Interviewer: The target is a metal-sulfur cluster assembly factor from Bacteroidota: METKAPDTLERVLETLKYIIDPEIGINIVDLGLVYKVTAEEERIYIELTLTTKGCPMSGTITTATQQILKRMFPTHGIEVELVWWPMWSPELITDEGRRQLDKM

The starting nanobody, numbered sequentially along its chain, is: QVQLQESGGGLVQAGGSLRLSCAASGTTSSFLLGGWYRQAPGKEREFVATITYDGSTNYADSVKGRFTISRDNAKNTVYLQMNSLKPEDTAVYYCAVGNSLLRGPNAEYDYWGQGTQVTVSS

Backbone model:
Amino acid sequence: METKAPDTLERVLETLKYIIDPEIGINIVDLGLVYKVTAEEERIYIELTLTTKGCPMSGTITTATQQILKRMFPTHGIEVELVWWPMWSPELITDEGRRQLDKM
Amino acid sequence: QVQLQESGGGLVQAGGSLRLSCAASGTTSSFLLGGWYRQAPGKEREFVATITYDGSTNYADSVKGRFTISRDNAKNTVYLQMNSLKPEDTAVYYCAVGNSLLRGPNAEYDYWGQGTQVTVSS
Repeated sequence: METKAPDTLERVLETLKYIIDPEIGINIVDLGLVYKVTAEEERIYIELTLTTKGCPMSGTITTATQQILKRMFPTHGIEVELVWWPMWSPELITDEGRRQLDKM
Repeated sequence: QVQLQESGGGLVQAGGSLRLSCAASGTTSSFLLGGWYRQAPGKEREFVATITYDGSTNYADSVKGRFTISRDNAKNTVYLQMNSLKPEDTAVYYCAVGNSLLRGPNAEYDYWGQGTQVTVSS
């Protein structure tokens, strides 16, 4: 069975999995920190949160996210926004994120 | 523009089954999130189920074990298999899709269907 090449949303999600939360050691997608991904012809917009408000790593994660997306999607304008609603909870961790946490 | 069309609703006796479908048109890209909501007369719209692009699911407590959400990304379609139906399940069922990764009651959707009636008789 052939699958089509990944669309832009799928490629963005795979790219975001390279961003690791440095306190937990799990990527931000599987921790449930990525709330929204919008991919338009010339624009990618990301909404992120953090596990705690006021985390000192907020600028580091936001900058790393913007930098990797700019590298991988050079024809798109990249916009990354920190949001705090809804408040993050462990229920947002993906099944893969939980599997990785169990191995730690 | 993206449009959603629900189908599969109807009248069924208690204990019966229905399968709802929600086909998205006007786009070739898969959605990150699909969901089903329902609204009974005189009540607020309530969460039923969500499914993410990778297949992770979340269900309202009232439907766990009876309803199954699924998706076919190649057809851009989200499904809701409803078994062991009860009169309390009578409602208009709405599908929704979006590019949010939030699951459960706090999910955000970009597009909503017009709804399909499900009526469960005693």

Where do they meet?

Designer: The target offers helical L9, E10 and L13, a strand from Y35 to A39, and nearby D7, P86 and L92. The binder's CDR1 and CDR2 meet the region around D7 to L13, while CDR3 pairs backbones with the strand. All structures and binding effects here come from computation, not measurement.

Interviewer: What does L32K/Y53N do?

Designer: It gives a poorer predicted binder. In the parent, CDR1's L32 touches target L13 and V37, and CDR2's Y53 hydrogen-bonds to target E10. The variant has no reliable pose, and either edit could be responsible.

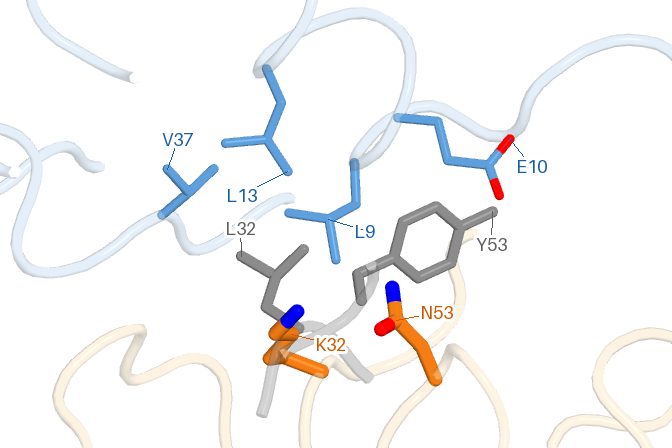
L32K/Y53N near target L9, E10, L13 and V37, with old side chains gray, new ones orange and target residues blue. Here and below, any dashes link polar atoms that lie close in one sampled model; the discussion ignores those that don't recur across predictions.

Interviewer: And Y53K alone?

Designer: The predicted effect is negative, again without a dependable pose. Lysine might seem a natural partner for target E10, but charge apparently cannot replace what tyrosine provides.

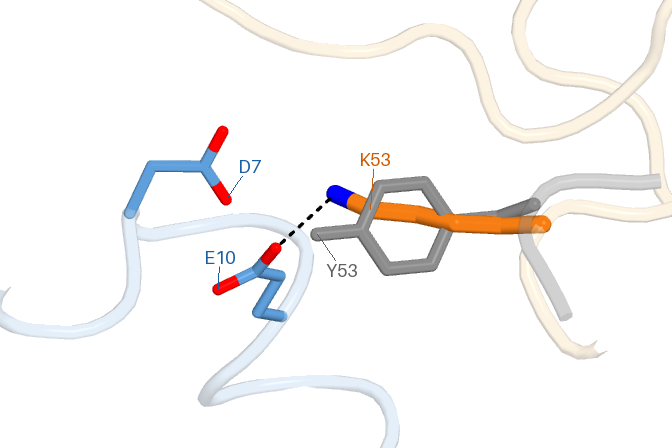
Y53K beside target D7 and E10.

Interviewer: What about S29H/S100G?

Designer: This is expected to be a weaker binder, with uncertain placement. Binder S29 only grazes target D7, while S100 in CDR3 hydrogen-bonds to the target's Y35 backbone. Glycine cannot make that side-chain bond, though the histidine may also matter.

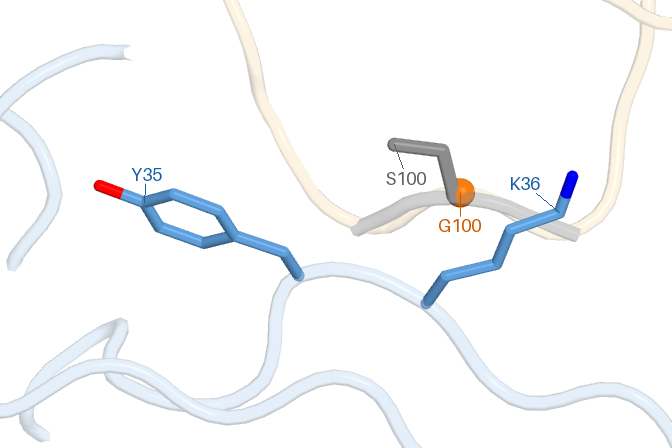
S100G beside target Y35 and K36.

Interviewer: How does D54F/G104L fare?

Designer: It is predicted to stabilize the complex and becomes the parent. Neither original residue has a steady contact. Now F54 in CDR2 lies against target L13, V29 and T94, and L104 in CDR3 meets target P86. Covering nonpolar surface plausibly outweighs losing the binder's N106 contact with P86 and D110 salt bridge to target K36, but the edits' shares are unknown.

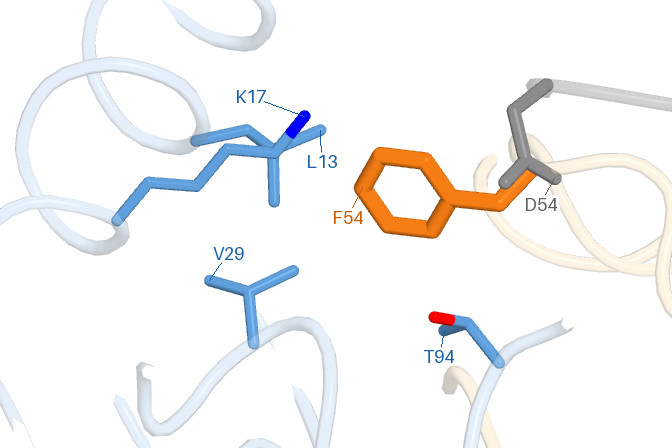
D54F with target L13, K17, V29 and T94.

Interviewer: What happens with S29T/L32I?

Designer: The design is a poorer predicted binder. T29 gains a hydrogen bond to the target's A39 backbone. However, where this parent's L32 touches target L9 and V37, I32 keeps only L9, and binder Y53 loses target L13. Those losses may outweigh the gains, which include extra CDR3 packing along the strand.

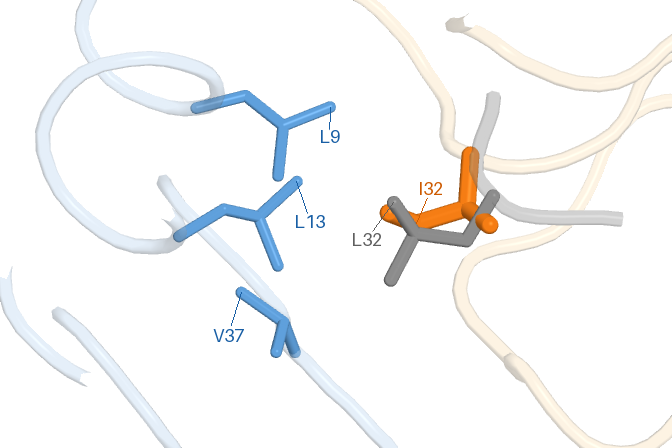
L32I near target L9, L13 and V37.

Interviewer: And L32P/Y53P?

Designer: The predicted effect is positive, so both edits carry forward. P32 keeps target L9 but loses V37; P53 keeps target L13 but loses the E10 hydrogen bond. Elsewhere, binder S29 bonds to the target's L9 backbone and binder N73 to E10. Proline restricts backbone motion, so a favorable loop shape might explain the gain.

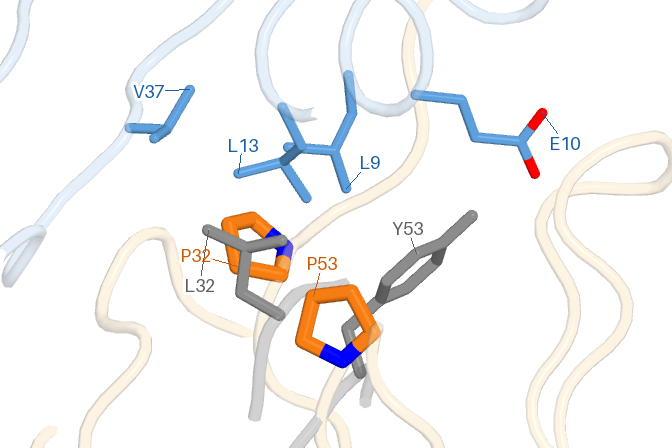
L32P/Y53P with target L9, E10, L13 and V37.

Interviewer: What comes of S29P/L102Y?

Designer: A much poorer predicted binder, which cannot be placed with confidence. In the parent, CDR3's L102 nestles among target Y35, P86 and L92, where tyrosine may be too bulky. Proline could also disrupt binder S29's bond to target L9.

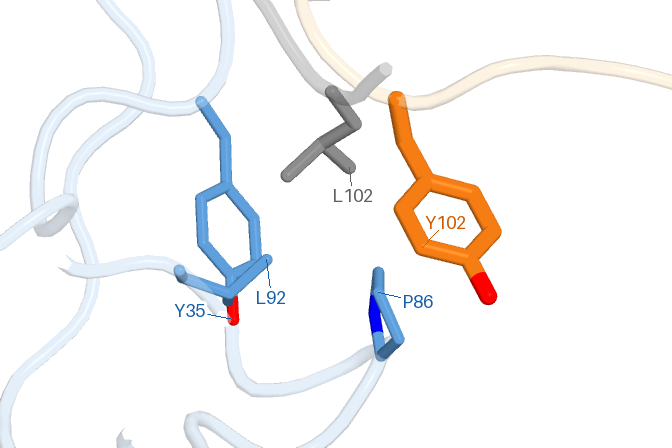
L102Y near target Y35, P86 and L92, with the variant laid onto the parent's pose.

Interviewer: How about F54L/L102F?

Designer: It is predicted to destabilize the complex greatly, and no trustworthy pose emerges. Leucine offers less surface than F54 to target L13, V29 and T94, while a ring at binder position 102 may again crowd its niche. The effects cannot be separated.

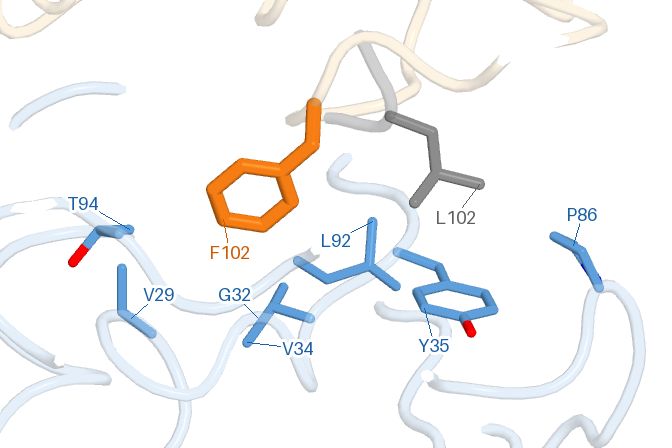
L102F amid target V34, Y35, P86 and L92.

Interviewer: What does the reversion P53Y do?

Designer: It yields a better predicted binder, the new parent. Proline touches only target L13, whereas tyrosine spans L9, E10 and L13. Binder P32 also reaches target V37, although the N73 hydrogen bond goes. This design differs from the earlier D54F/G104L parent only by L32P, so that proline is favorable in its own right.

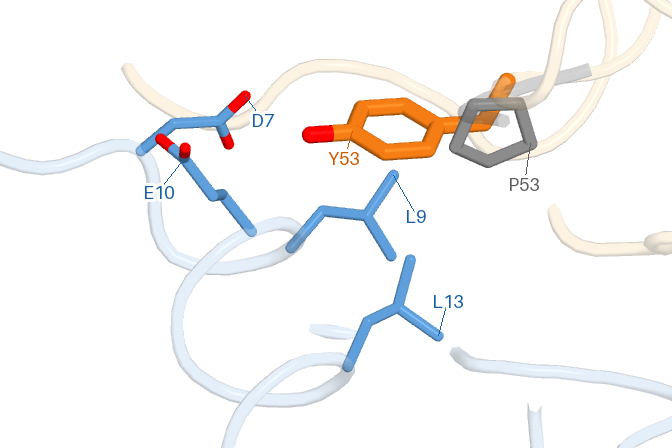
P53Y beside target D7, L9, E10 and L13.

Interviewer: And Y53F/S100R?

Designer: The result is expected to be a weaker binder. F53 keeps tyrosine's contacts with target L9, E10 and L13. R100 forms a salt bridge with target E47, where serine merely brushes Y35 and K36. These contacts don't explain the decline.

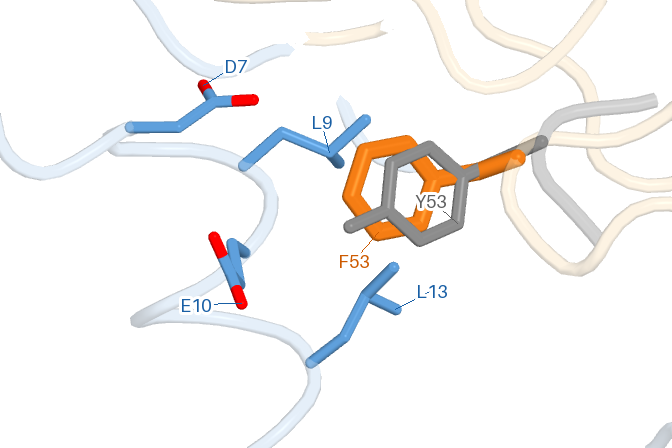
Y53F beside target D7, L9, E10 and L13.

Interviewer: What is the effect of L101M?

Designer: The predicted effect is neutral, and the parent stays. Both CDR3 residues touch target V34 and pair backbones with Y35. Methionine adds packing against target L13, Y35 and V37, but binder P32 loses V37, perhaps cancelling the gain.

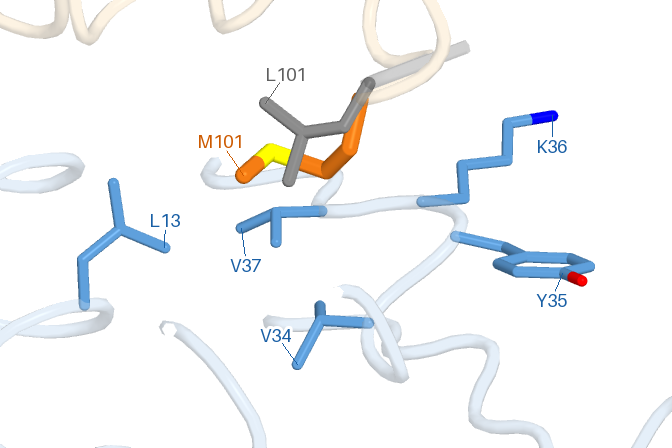
M101 replacing L101 near target L13, V34, Y35 and V37.

Interviewer: What about S30T?

Designer: It makes a poorer predicted binder. Like serine, threonine at this CDR1 position hydrogen-bonds to target D7 through backbone and side chain, and it adds some packing there. The contacts leave the result unexplained; branching might strain the loop.

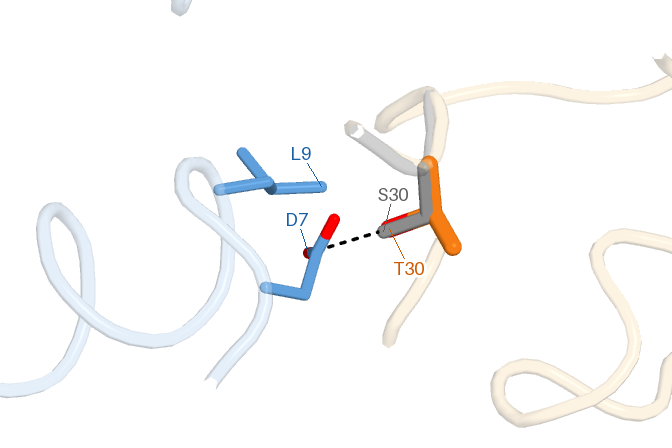
S30T next to target D7 and L9.

Interviewer: And S29D?

Designer: Predicted binding is about unchanged, so the parent keeps serine. Aspartate trades the hydrogen bond to the target's L9 backbone for one to T8's, and rests against T8. Its negative charge near target D7, and binder P32's loss of target V37, may offset any benefit.

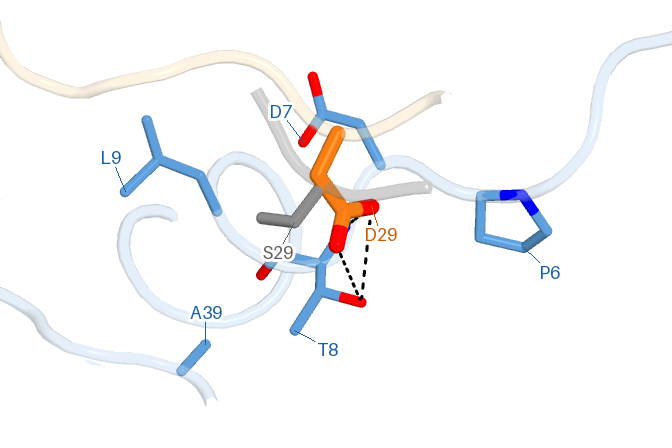
S29D near target D7, T8 and L9.

Interviewer: How does S29P/F54P turn out?

Designer: It is expected to be a far weaker binder. Neither proline holds a steady contact, so S29's bond to target L9 and F54's packing against target L13 and V29 vanish. Binder S30 also loses its backbone bond to target D7. Weakening both CDR1 and CDR2 contacts plausibly explains the large drop.

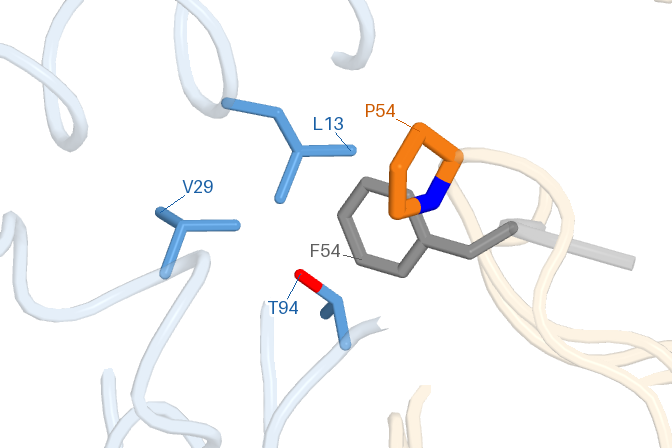
F54P near target L13, V29 and T94.

Interviewer: What does S30A/F31N give?

Designer: A strongly negative predicted effect. A30 retains the backbone bond to target D7 but lacks serine's hydroxyl bond. Binder residue 31 only skims target L9 either way, though phenylalanine might support CDR1's shape. Either loss could matter.

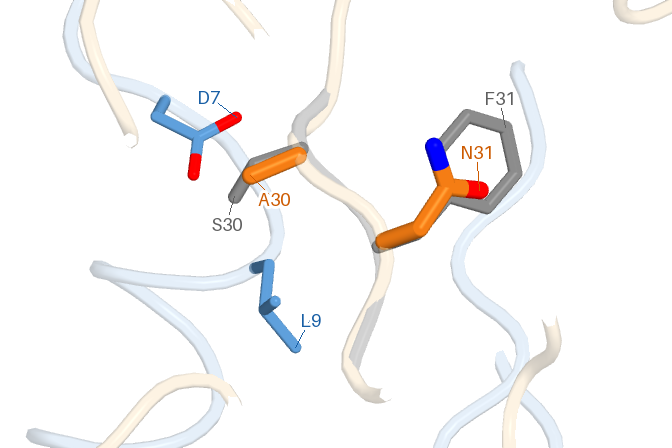
S30A/F31N beside target D7 and L9.

Interviewer: And S29Y/Y53V?

Designer: That pair is predicted to destabilize the complex. Y29 lies against target A39 and E40 instead of bonding to L9. V53 keeps target L9 and L13 but loses E10, and binder P32 loses target V37. The new packing apparently fails to compensate.

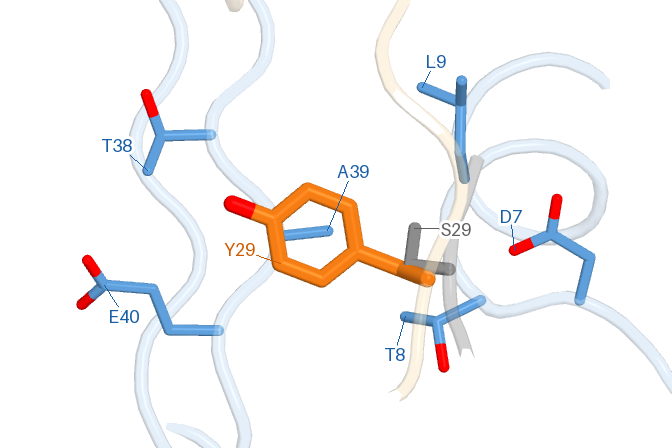
S29Y near target L9, A39 and E40.

Interviewer: What about F54Y/L102V?

Designer: It is a poorer predicted binder. Y54 retains phenylalanine's contacts with target L13 and V29. The shorter V102 keeps target Y35 and L92 but trades P86 for G32, while binder L104 reaches Y35 and P86. Valine may underfill the niche, or tyrosine's hydroxyl may suit its nonpolar neighbors poorly.

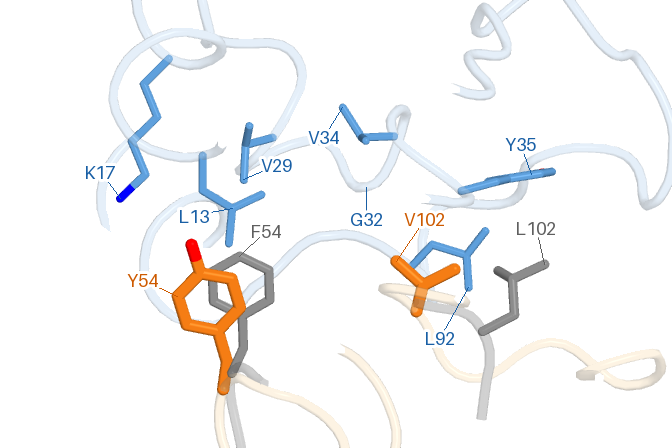
F54Y/L102V with target L13, V29, G32, Y35 and L92.

Interviewer: Which design is best overall?

Designer: The one carrying L32P/D54F/G104L, expected to be a far stronger binder than the start, with moderate confidence in its modelled interface: QVQLQESGGGLVQAGGSLRLSCAASGTTSSFPLGGWYRQAPGKEREFVATITYFGSTNYADSVKGRFTISRDNAKNTVYLQMNSLKPEDTAVYYCAVGNSLLRLPNAEYDYWGQGTQVTVSS

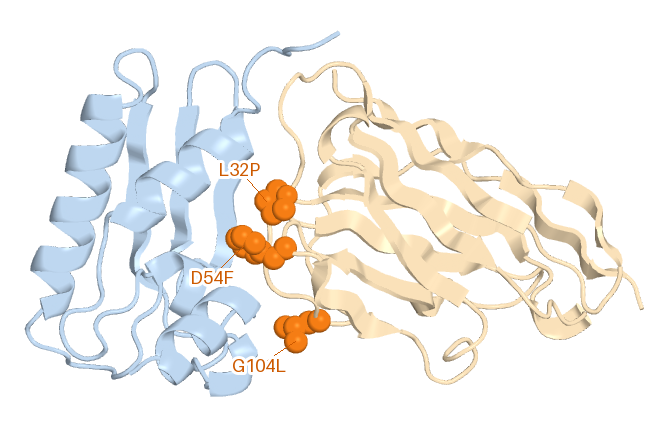
The final complex, target pale blue and binder pale orange, with side chains that differ from the start as orange spheres.

Interviewer: So what does this target want?

Designer: The predictions favor nonpolar coverage beside a paired strand. On the binder, that means P32 against target L9 and V37, Y53 across L9, E10 and L13, and F54 against L13 and V29. L104 accompanies F54 but has no steady final contact.

In CDR3, the binder's N99 and L101 pair backbones with target V37 and Y35, with methionine tolerated at 101. Leucine at 102 fits among target Y35, P86 and L92, and binder E108 forms a salt bridge with target K36. In CDR1, the predictions favor serine at 30 for target D7, and serine or aspartate at 29.

They argue against lysine at binder position 53 and threonine at 30. Proline at 29 or 54, and rings or valine at 102, also look unfavorable, though these appear only alongside other edits. Extra contacts alone do not ensure better predicted binding.